Designing a minibinder for an oxidoreductase surface

The binder covers a surface of helices, strands and adjoining loops on its target, a pyridine nucleotide-disulphide oxidoreductase family protein. All structures and binding effects described here are computed, not measured in a laboratory.

Target sequence: MADKMALVVSEGTFDKAMMAFILGTIGASMGMEVHIFFTFFGLEVLKKNAKPKLPGIYRLFGSLGVKMMEKKMKKQNIGGFEESRQQTIDLGAKLYACSTSMSIMGVKEEDLIDGVEIVGATKFIDLAMDAKVQLFIG

Starting binder, 90 residues: SLEEFEKAVDYLVKNSNGKINPERIMKMMEGAQEEYEKEQAELASEALEIYKEGGGDPEAKKEIMEIFEEMQETQEMFQKMMEILISKLQ

In silico complex, binder last:
């Protein structure tokens, strides 16, 4: 049986999203069963039009700051946000949207990219309880 | 360490005659969170560097798993620190 990695993402800033996808990509590439659960502000990462912002004061640079960071990452053979999200999915990681959080935040299923499973917290907890790696990114 | 952190919080409460100073506690929570996030980002970056250099090598995988374990330990310590601070807000 493959070891499990369970990640919970509750913030949708660029740095948090990239951390989740970097860890998920590494885990999947090592043969781990990867499950990433998005809650509250983390739901923004799963939207079709997601454009994660830099955190804190760096938001003042807007999309230009994110593009500069993506250029630096590309020189290190690290893709940008959309590429990293897709690579994580392509490697077999499973992405989940918290149904309760969707209701609270007003996020609809049609707002989300394809391939996302909508689940309640109870189902995710059952999946995550025996995971070898359990991390909260928020 | 957690023991040092708890002693520092107890000292602050004692010097306030048992009165809770919410602003000071909230600043300590902010500082703890900033340090936690920095440490987690550094560990994630370290795991990525090892992965890029060693990929499928069994020794690289072992080192990466040790880093993931360290990230979990750091996470647990942070959660306990936050519990201590929250308990002082009562």
């Amino acid at each position: 049986m493959a070891d499990k990695m369970a990640l919970v993402v509750s913030e949708g800033t660029f740095d948090k999203a990239m951390m989740a996808f970097i860890l998920g990509t590494i885990g999947a590439s090592m043969g781990m069963e990867v499950h990433i659960f998005f809650t509250f502000f983390g739901l923004e990462v799963l939207k079709k039009n997601a454009k994660p912002k830099l955190p804190g004061i760096y938001r003042l640079f807007g999309s230009l700051g994110v593009k500069m960071m993506e250029k630096k990452m590309k020189k290190q053979n690290i893709g940008g946000f959309e590429e990293s999200r897709q690579q994580t999915i392509d490697l077999g990681a499973k992405l989940y949207a918290c149904s309760t959080s969707m209701s609270i935040m007003g996020v609809k299923e049609e707002d989300l990219i394809d391939g996302v499973e909508i689940v309640g917290a109870t189902k995710f907890i059952d999946l995550a309880m025996d995971a070898k790696v359990q991390l909260f990114i928020g | 360490s957690l023991e040092e952190f708890e002693k520092a919080v107890d000292y602050l409460v004692k010097n306030s005659n048992g009165k809770i100073n919410p602003e000071r506690i909230m600043k300590m929570m902010e500082g703890a969170q900033e340090e936690y996030e920095k440490e987690q980002a550094e560990l994630a970056s370290e795991a990525l560097e090892i992965y890029k250099e060693g990929g499928g090598d069994p020794e690289a995988k072992k080192e990466i798993m040790e880093i993931f374990e360290e990230m979990q330990e750091t996470q647990e310590m942070f959660q306990k620190m936050m519990e201590i601070l929250i308990s002082k807000l009562q």

Each design makes substitutions in the running best, initially the starting binder, and is compared with it.

What follows from E to N at position 37, A to V at 41, L to F at 48 and Q to W at 72? Binder E37 forms a salt bridge with target K16, A41 grazes target M19, and L48 rests on target I22, I26 and I78. Binder Q72 hydrogen-bonds to the target backbone at K132 and Q134.

Prediction: This design is far less likely to bind, by the model. It has no reliable placement on the target, so contacts cannot explain the result.

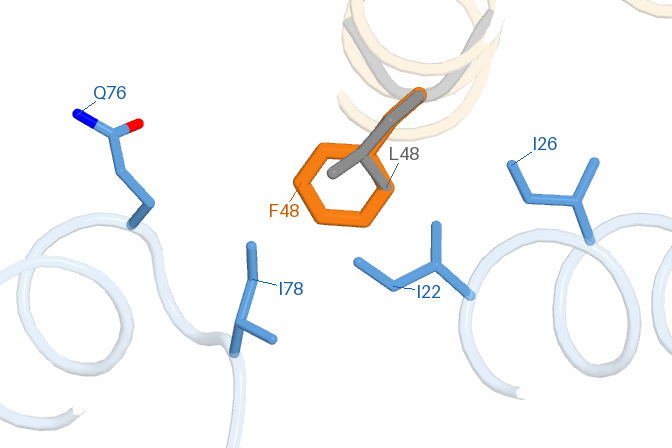
L to F at position 48 beside target I22, I26, Q76 and I78, with the old side chain gray, the new one orange and target residues blue. Only one of the repeated predictions is pictured each time, with dashes for its possible hydrogen bonds; only those that persist from model to model count as bonds in the text.

What about F to Y at position 5, Q to M at 40, and K to R at 52 and 80? Binder Q40 brushes target M19 and L135, and K52 hydrogen-bonds to the backbone of target Q76. The other two lack lasting contacts.

Prediction: The modelled chance of binding is about the same, and the running best stands. The new side chains repeat the old contacts.

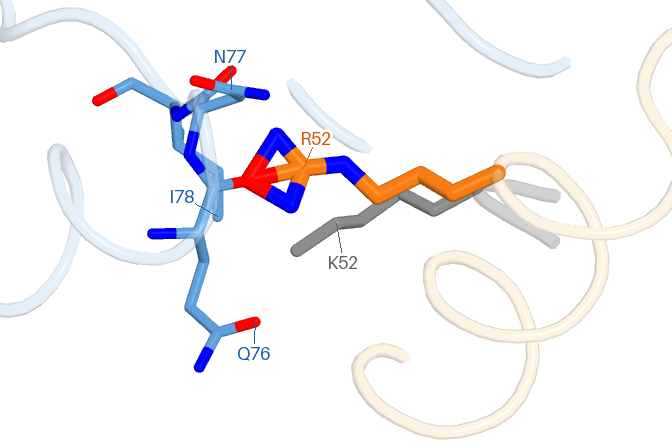
K to R at position 52, with target Q76, N77 and I78.

How do A to V at position 41, K to M at 52, K to R at 61 and F to W at 68 fare? The first three meet target M19, Q76 and M30, respectively, while binder F68 lies against target M5, I26 and V133.

Prediction: The model finds binding less likely. Binder W68 reaches more of the target and R61 gains a hydrogen bond, but M52 loses one, and binder M71 and Q75 stop packing against target L23 and F136. The bulky tryptophan may displace its neighbours.

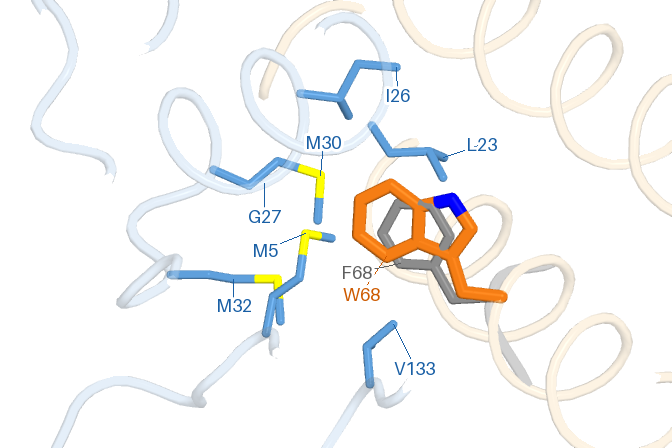
F to W at position 68, with target M5, L23, I26, M30 and V133.

What comes of G to K at position 31, A to M at 41, S to L at 45 and E to A at 49? Of these second-helix residues, only A41 makes even light contact, with target M19.

Prediction: This design is more likely to bind, by the model, and becomes the running best with all four substitutions. Binder M41 lies across target D15, M19 and M69, while L45 and A49 skim target I22 and Q76. Methionine plausibly fills nonpolar space that alanine leaves empty, though its effect is not isolated.

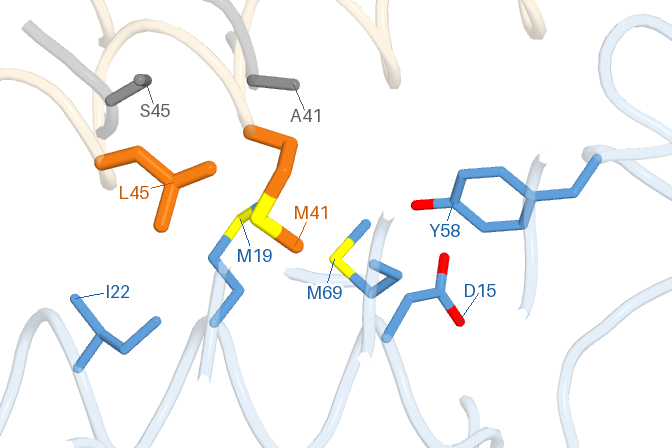
A to M at position 41 and S to L at 45, with target D15, M19, I22 and M69.

What happens with E to F at position 34, E to D at 37, K to M at 38 and Q to M at 40? Binder E34 grazes target I57 and L60, E37 pairs with target K16, and K38 and Q40 rest on target F61 and M19.

Prediction: By the model, binding is more likely, and all four substitutions enter the running best. Binder F34 settles against target Y58, F61 and G62, and M38 against target Y58, G65 and M69. D37 keeps the salt bridge. Nonpolar side chains probably suit this aromatic patch better than charged ones.

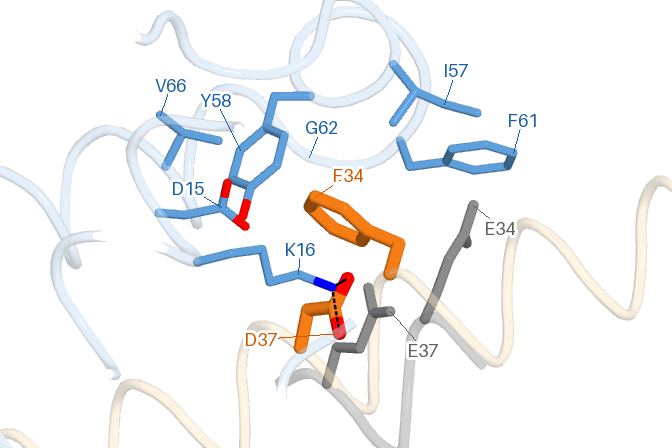
E to D at position 37 and E to F at 34, with target K16, Y58 and F61.

What about D to N at position 37, L to K at 45, Y to F at 51 and K to R at 61? Binder D37 pairs with target K16, L45 touches target M73, Y51 covers target S29 and M30, and K61 also meets M30.

Prediction: Binding becomes far less likely in the model. The salt bridge gives way to a hydrogen bond, binder K45 finds no steady partner, and binder F34 and M38 leave target Y58. Losing both a charge pair and nonpolar contact may explain the drop.

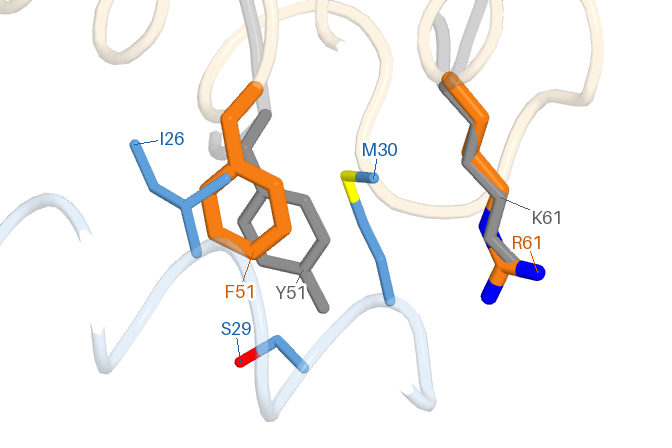
Y to F at position 51 and K to R at 61, with target I26, S29 and M30.

How do F to W at position 34, A to L at 49, K to R at 52 and M to H at 71 fare? Binder F34 occupies the aromatic patch, A49 and K52 meet target Q76, and M71 touches target L23 and L135.

Prediction: This design is less likely to bind, by the model. Despite added packing on target Q76, W34 loses target F61 and G62, and H71 loses target L23. Tryptophan may fit poorly, and histidine may be too polar for these leucines.

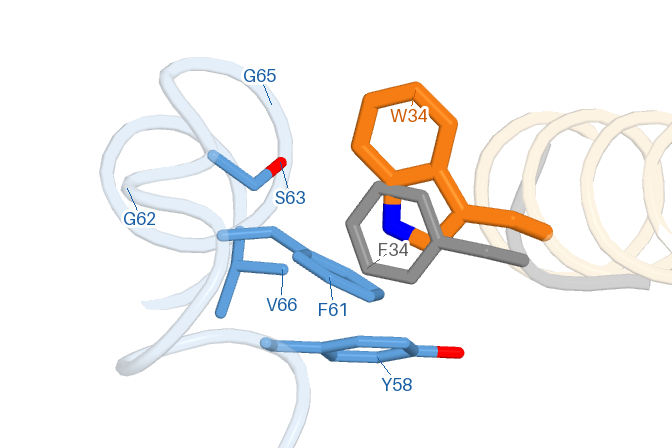
F to W at position 34, with target Y58, F61, G62 and G65.

What follows from F to H at position 34, L to R at 45, Y to N at 51 and K to L at 52? In order, the old residues meet the target's aromatic patch, its M73, its S29 and M30, and its Q76 backbone.

Prediction: The model rates this design less likely to bind. Binder N51 hydrogen-bonds to target S29, but H34, R45 and L52 hold no lasting contact. Those losses probably outweigh the new bond.

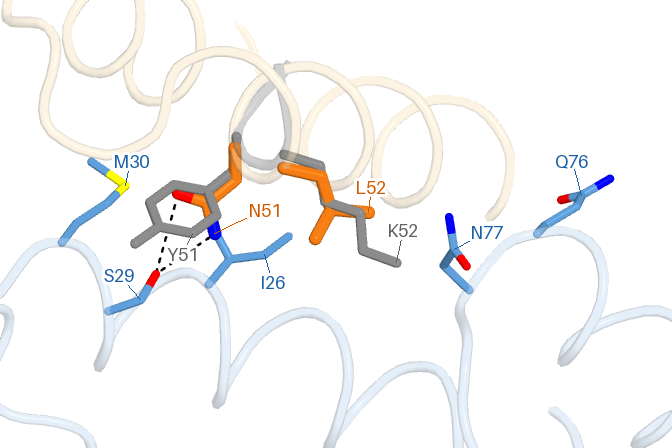
Y to N at position 51 and K to L at 52, with target I26, S29, M30 and Q76.

What comes of F to L at position 34, Y to E at 51, F to V at 68 and Q to T at 72? Binder F34 covers the aromatic patch, Y51 meets target S29 and M30, F68 spans target M5, L23, I26 and V133, and Q72 bonds to the backbone of target Q134.

Prediction: Binding is less likely, by the model. Binder L34 retains target Y58 and F61, but E51 keeps only target S29, V68 keeps only target V133, and T72 loses the hydrogen bond. The shorter side chains seem to lack the reach.

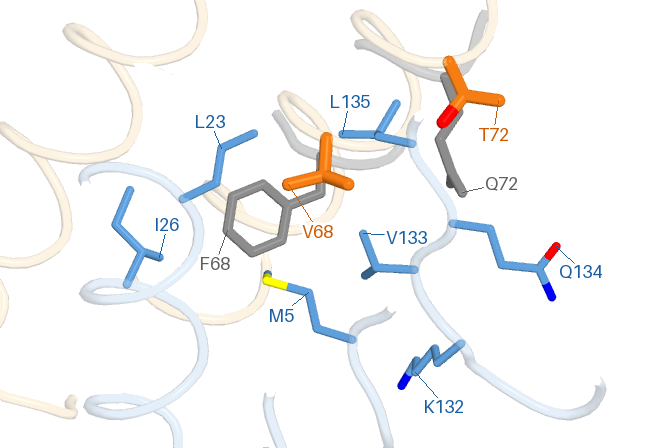
F to V at position 68 and Q to T at 72, with target M5, L23, I26, V133 and Q134.

What happens with Q to K at position 33, M to L at 40, E to D at 42 and K to Y at 52? Binder Q33 skims target K16 and G138, E42 skims target M69 and K72, and M40 and K52 meet target M19 and Q76.

Prediction: The model sees little change, so nothing is kept. Binder D42 forms a salt bridge with target K72, and K33 bonds to the backbone of target G138. However, K33 nears the like-charged target K16 and Y52 loses a hydrogen bond, so the effects may cancel.

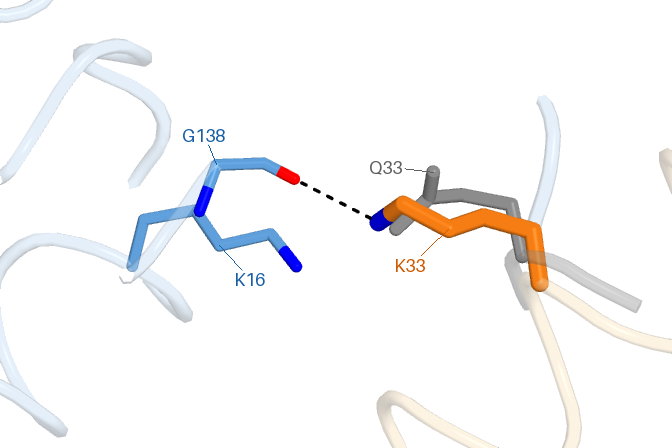
Q to K at position 33, with target K16 and G138.

What about Y to L at position 36, M to I at 40, K to R at 52 and Q to F at 75? Binder Y36 brushes target F136, M40 and K52 meet target M19 and Q76, and Q75 rests on target L135 while bonding to the F136 backbone.

Prediction: This design is far less likely to bind, by the model. Binder F75 touches target F136, but its ring cannot replace the hydrogen bond, and contacts at binder positions 36 and 40 fade. Leaving the target's strand backbone without its partner is a plausible cost.

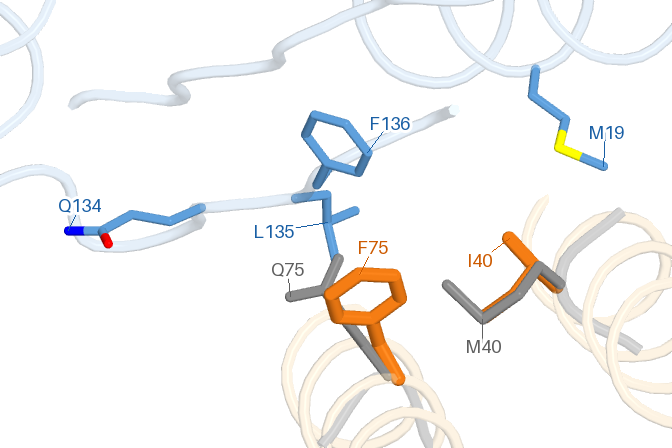
Q to F at position 75 and M to I at 40, with target M19, L135 and F136.

How do E to I at position 30, L to Y at 48, K to Q at 61 and M to L at 65 fare? Binder E30 touches target F61, and L48 sits among target I22, I26, Q76 and I78. Binder K61 and M65 share target M30, with M65 also reaching target M32 and K132.

Prediction: Binding is about as likely as before in the model, and the running best stays. Binder Y48 keeps the same partners and I30 adds target I57, while L65 retains only target M30, perhaps an even trade.

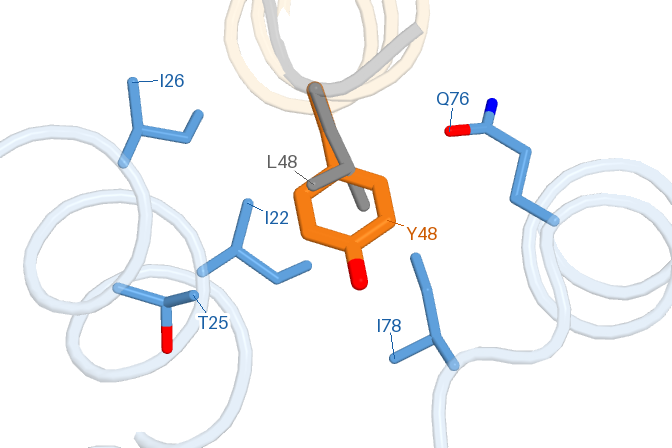
L to Y at position 48, with target I22, I26, Q76 and I78.

What follows from N to G at position 17, K to Q at 31, E to D at 42 and K to R at 52? Binder N17 has no steady partner, K31 touches target F61, E42 grazes target M69 and K72, and K52 bonds to target Q76.

Prediction: The computed outlook hardly moves, and the running best holds. Binder D42 pairs with target K72 and R52 adds a backbone bond to target N77. Such polar contacts may gain little in competition with water.

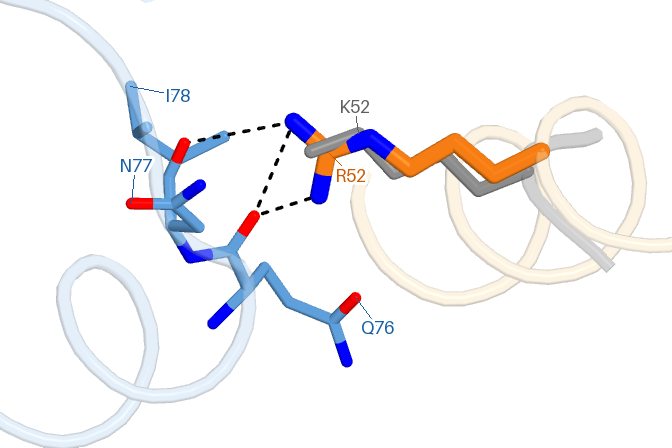
K to R at position 52, with target Q76, N77 and I78.

What comes of I to L at position 20, K to E at 27, M to Q at 40 and Y to L at 51? The first two lack lasting contacts, binder M40 rests on target M19, and Y51 on target S29 and M30.

Prediction: The model finds binding about equally likely, so none is carried forward. Binder Q40 only brushes the target, while L51 lies against target I26 and S29, suggesting that position 51 needs no ring.

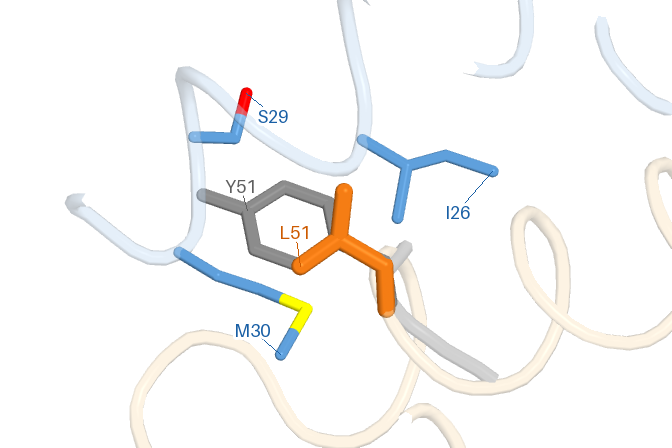
Y to L at position 51, with target I26, S29 and M30.

What happens with K to A at position 31, Q to K at 33, M to E at 38 and Y to L at 51? Binder K31 touches target F61, Q33 skims target K16 and G138, M38 covers target Y58, G65 and M69, and Y51 meets target S29 and M30.

Prediction: By the model, binding is far less likely, and no dependable bound structure emerges. The substitutions at 33 and 51 are tolerated in other designs, so suspicion falls on E38 bringing a charge against nonpolar surface, though this is unproven.

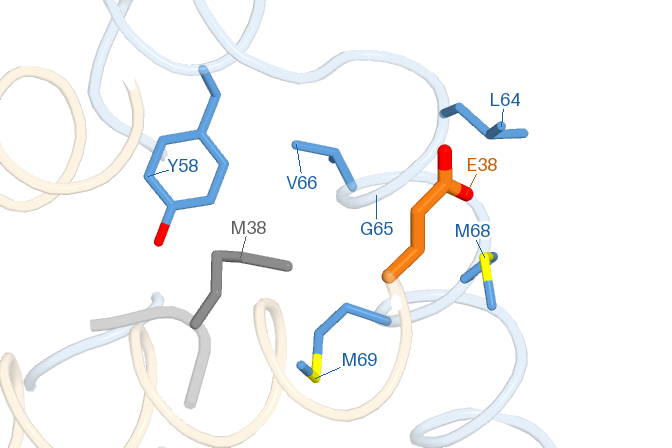
M to E at position 38, overlaid on the earlier design's pose, with target Y58, G65 and M69.

What about E to A at position 4, M to L at 28, E to Q at 30 and K to R at 52? The first two have no steady partners, while binder E30 and K52 meet target F61 and Q76.

Prediction: The modelled likelihood of binding is essentially unchanged, and the running best stays. Binder R52 keeps the backbone bond and Q30 grazes target I57 and F61, so the interface seems little disturbed.

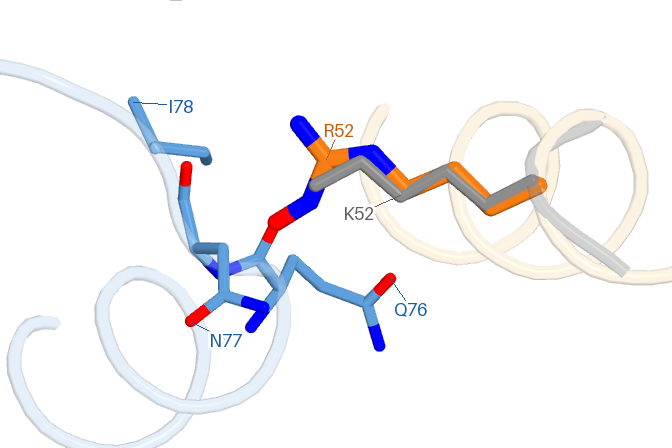
K to R at position 52, with target Q76, N77 and I78.

The best design overall is the fifth, which is far more likely to bind than the start, by the model. Its new residues are K31, F34, D37, M38, M40, M41, L45 and A49.

Final sequence: SLEEFEKAVDYLVKNSNGKINPERIMKMMEKAQFEYDMEMMELALEALAIYKEGGGDPEAKKEIMEIFEEMQETQEMFQKMMEILISKLQ

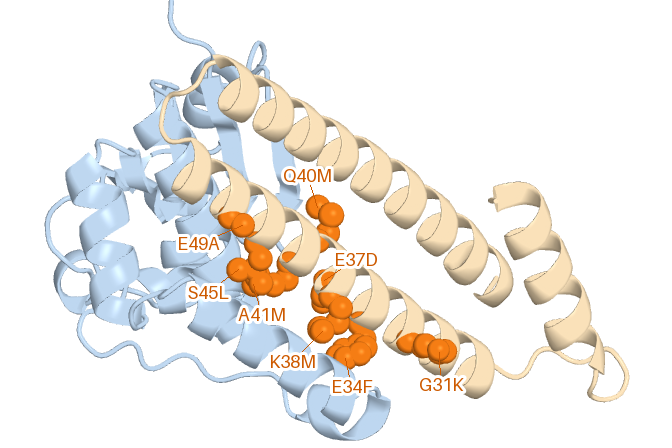
The final complex, with the target pale blue, the binder pale orange and side chains that differ from the start as orange spheres.

The predictions favor a long nonpolar face on the binder's second helix: F34 and M38 on the patch around target Y58, M41 over target M19 and M69, L45 on target M73, and leucine or tyrosine at 48 and 51. Alongside it, they favor an acidic residue at 37 facing target K16. On the third helix, they favor F68 and M71 against the surface around target L23, and glutamines at 72 and 75 that hydrogen-bond to the backbone of target Q134 and F136. Binder positions 40 and 52 accept several side chains.

Because substitutions come in groups, each preference is an inference. With that caution, the predictions argue against charge at binder positions 38 and 45, losing the charge at 37, histidine at 34 or 71, a much larger or smaller residue at 68, and giving up either glutamine's backbone bond.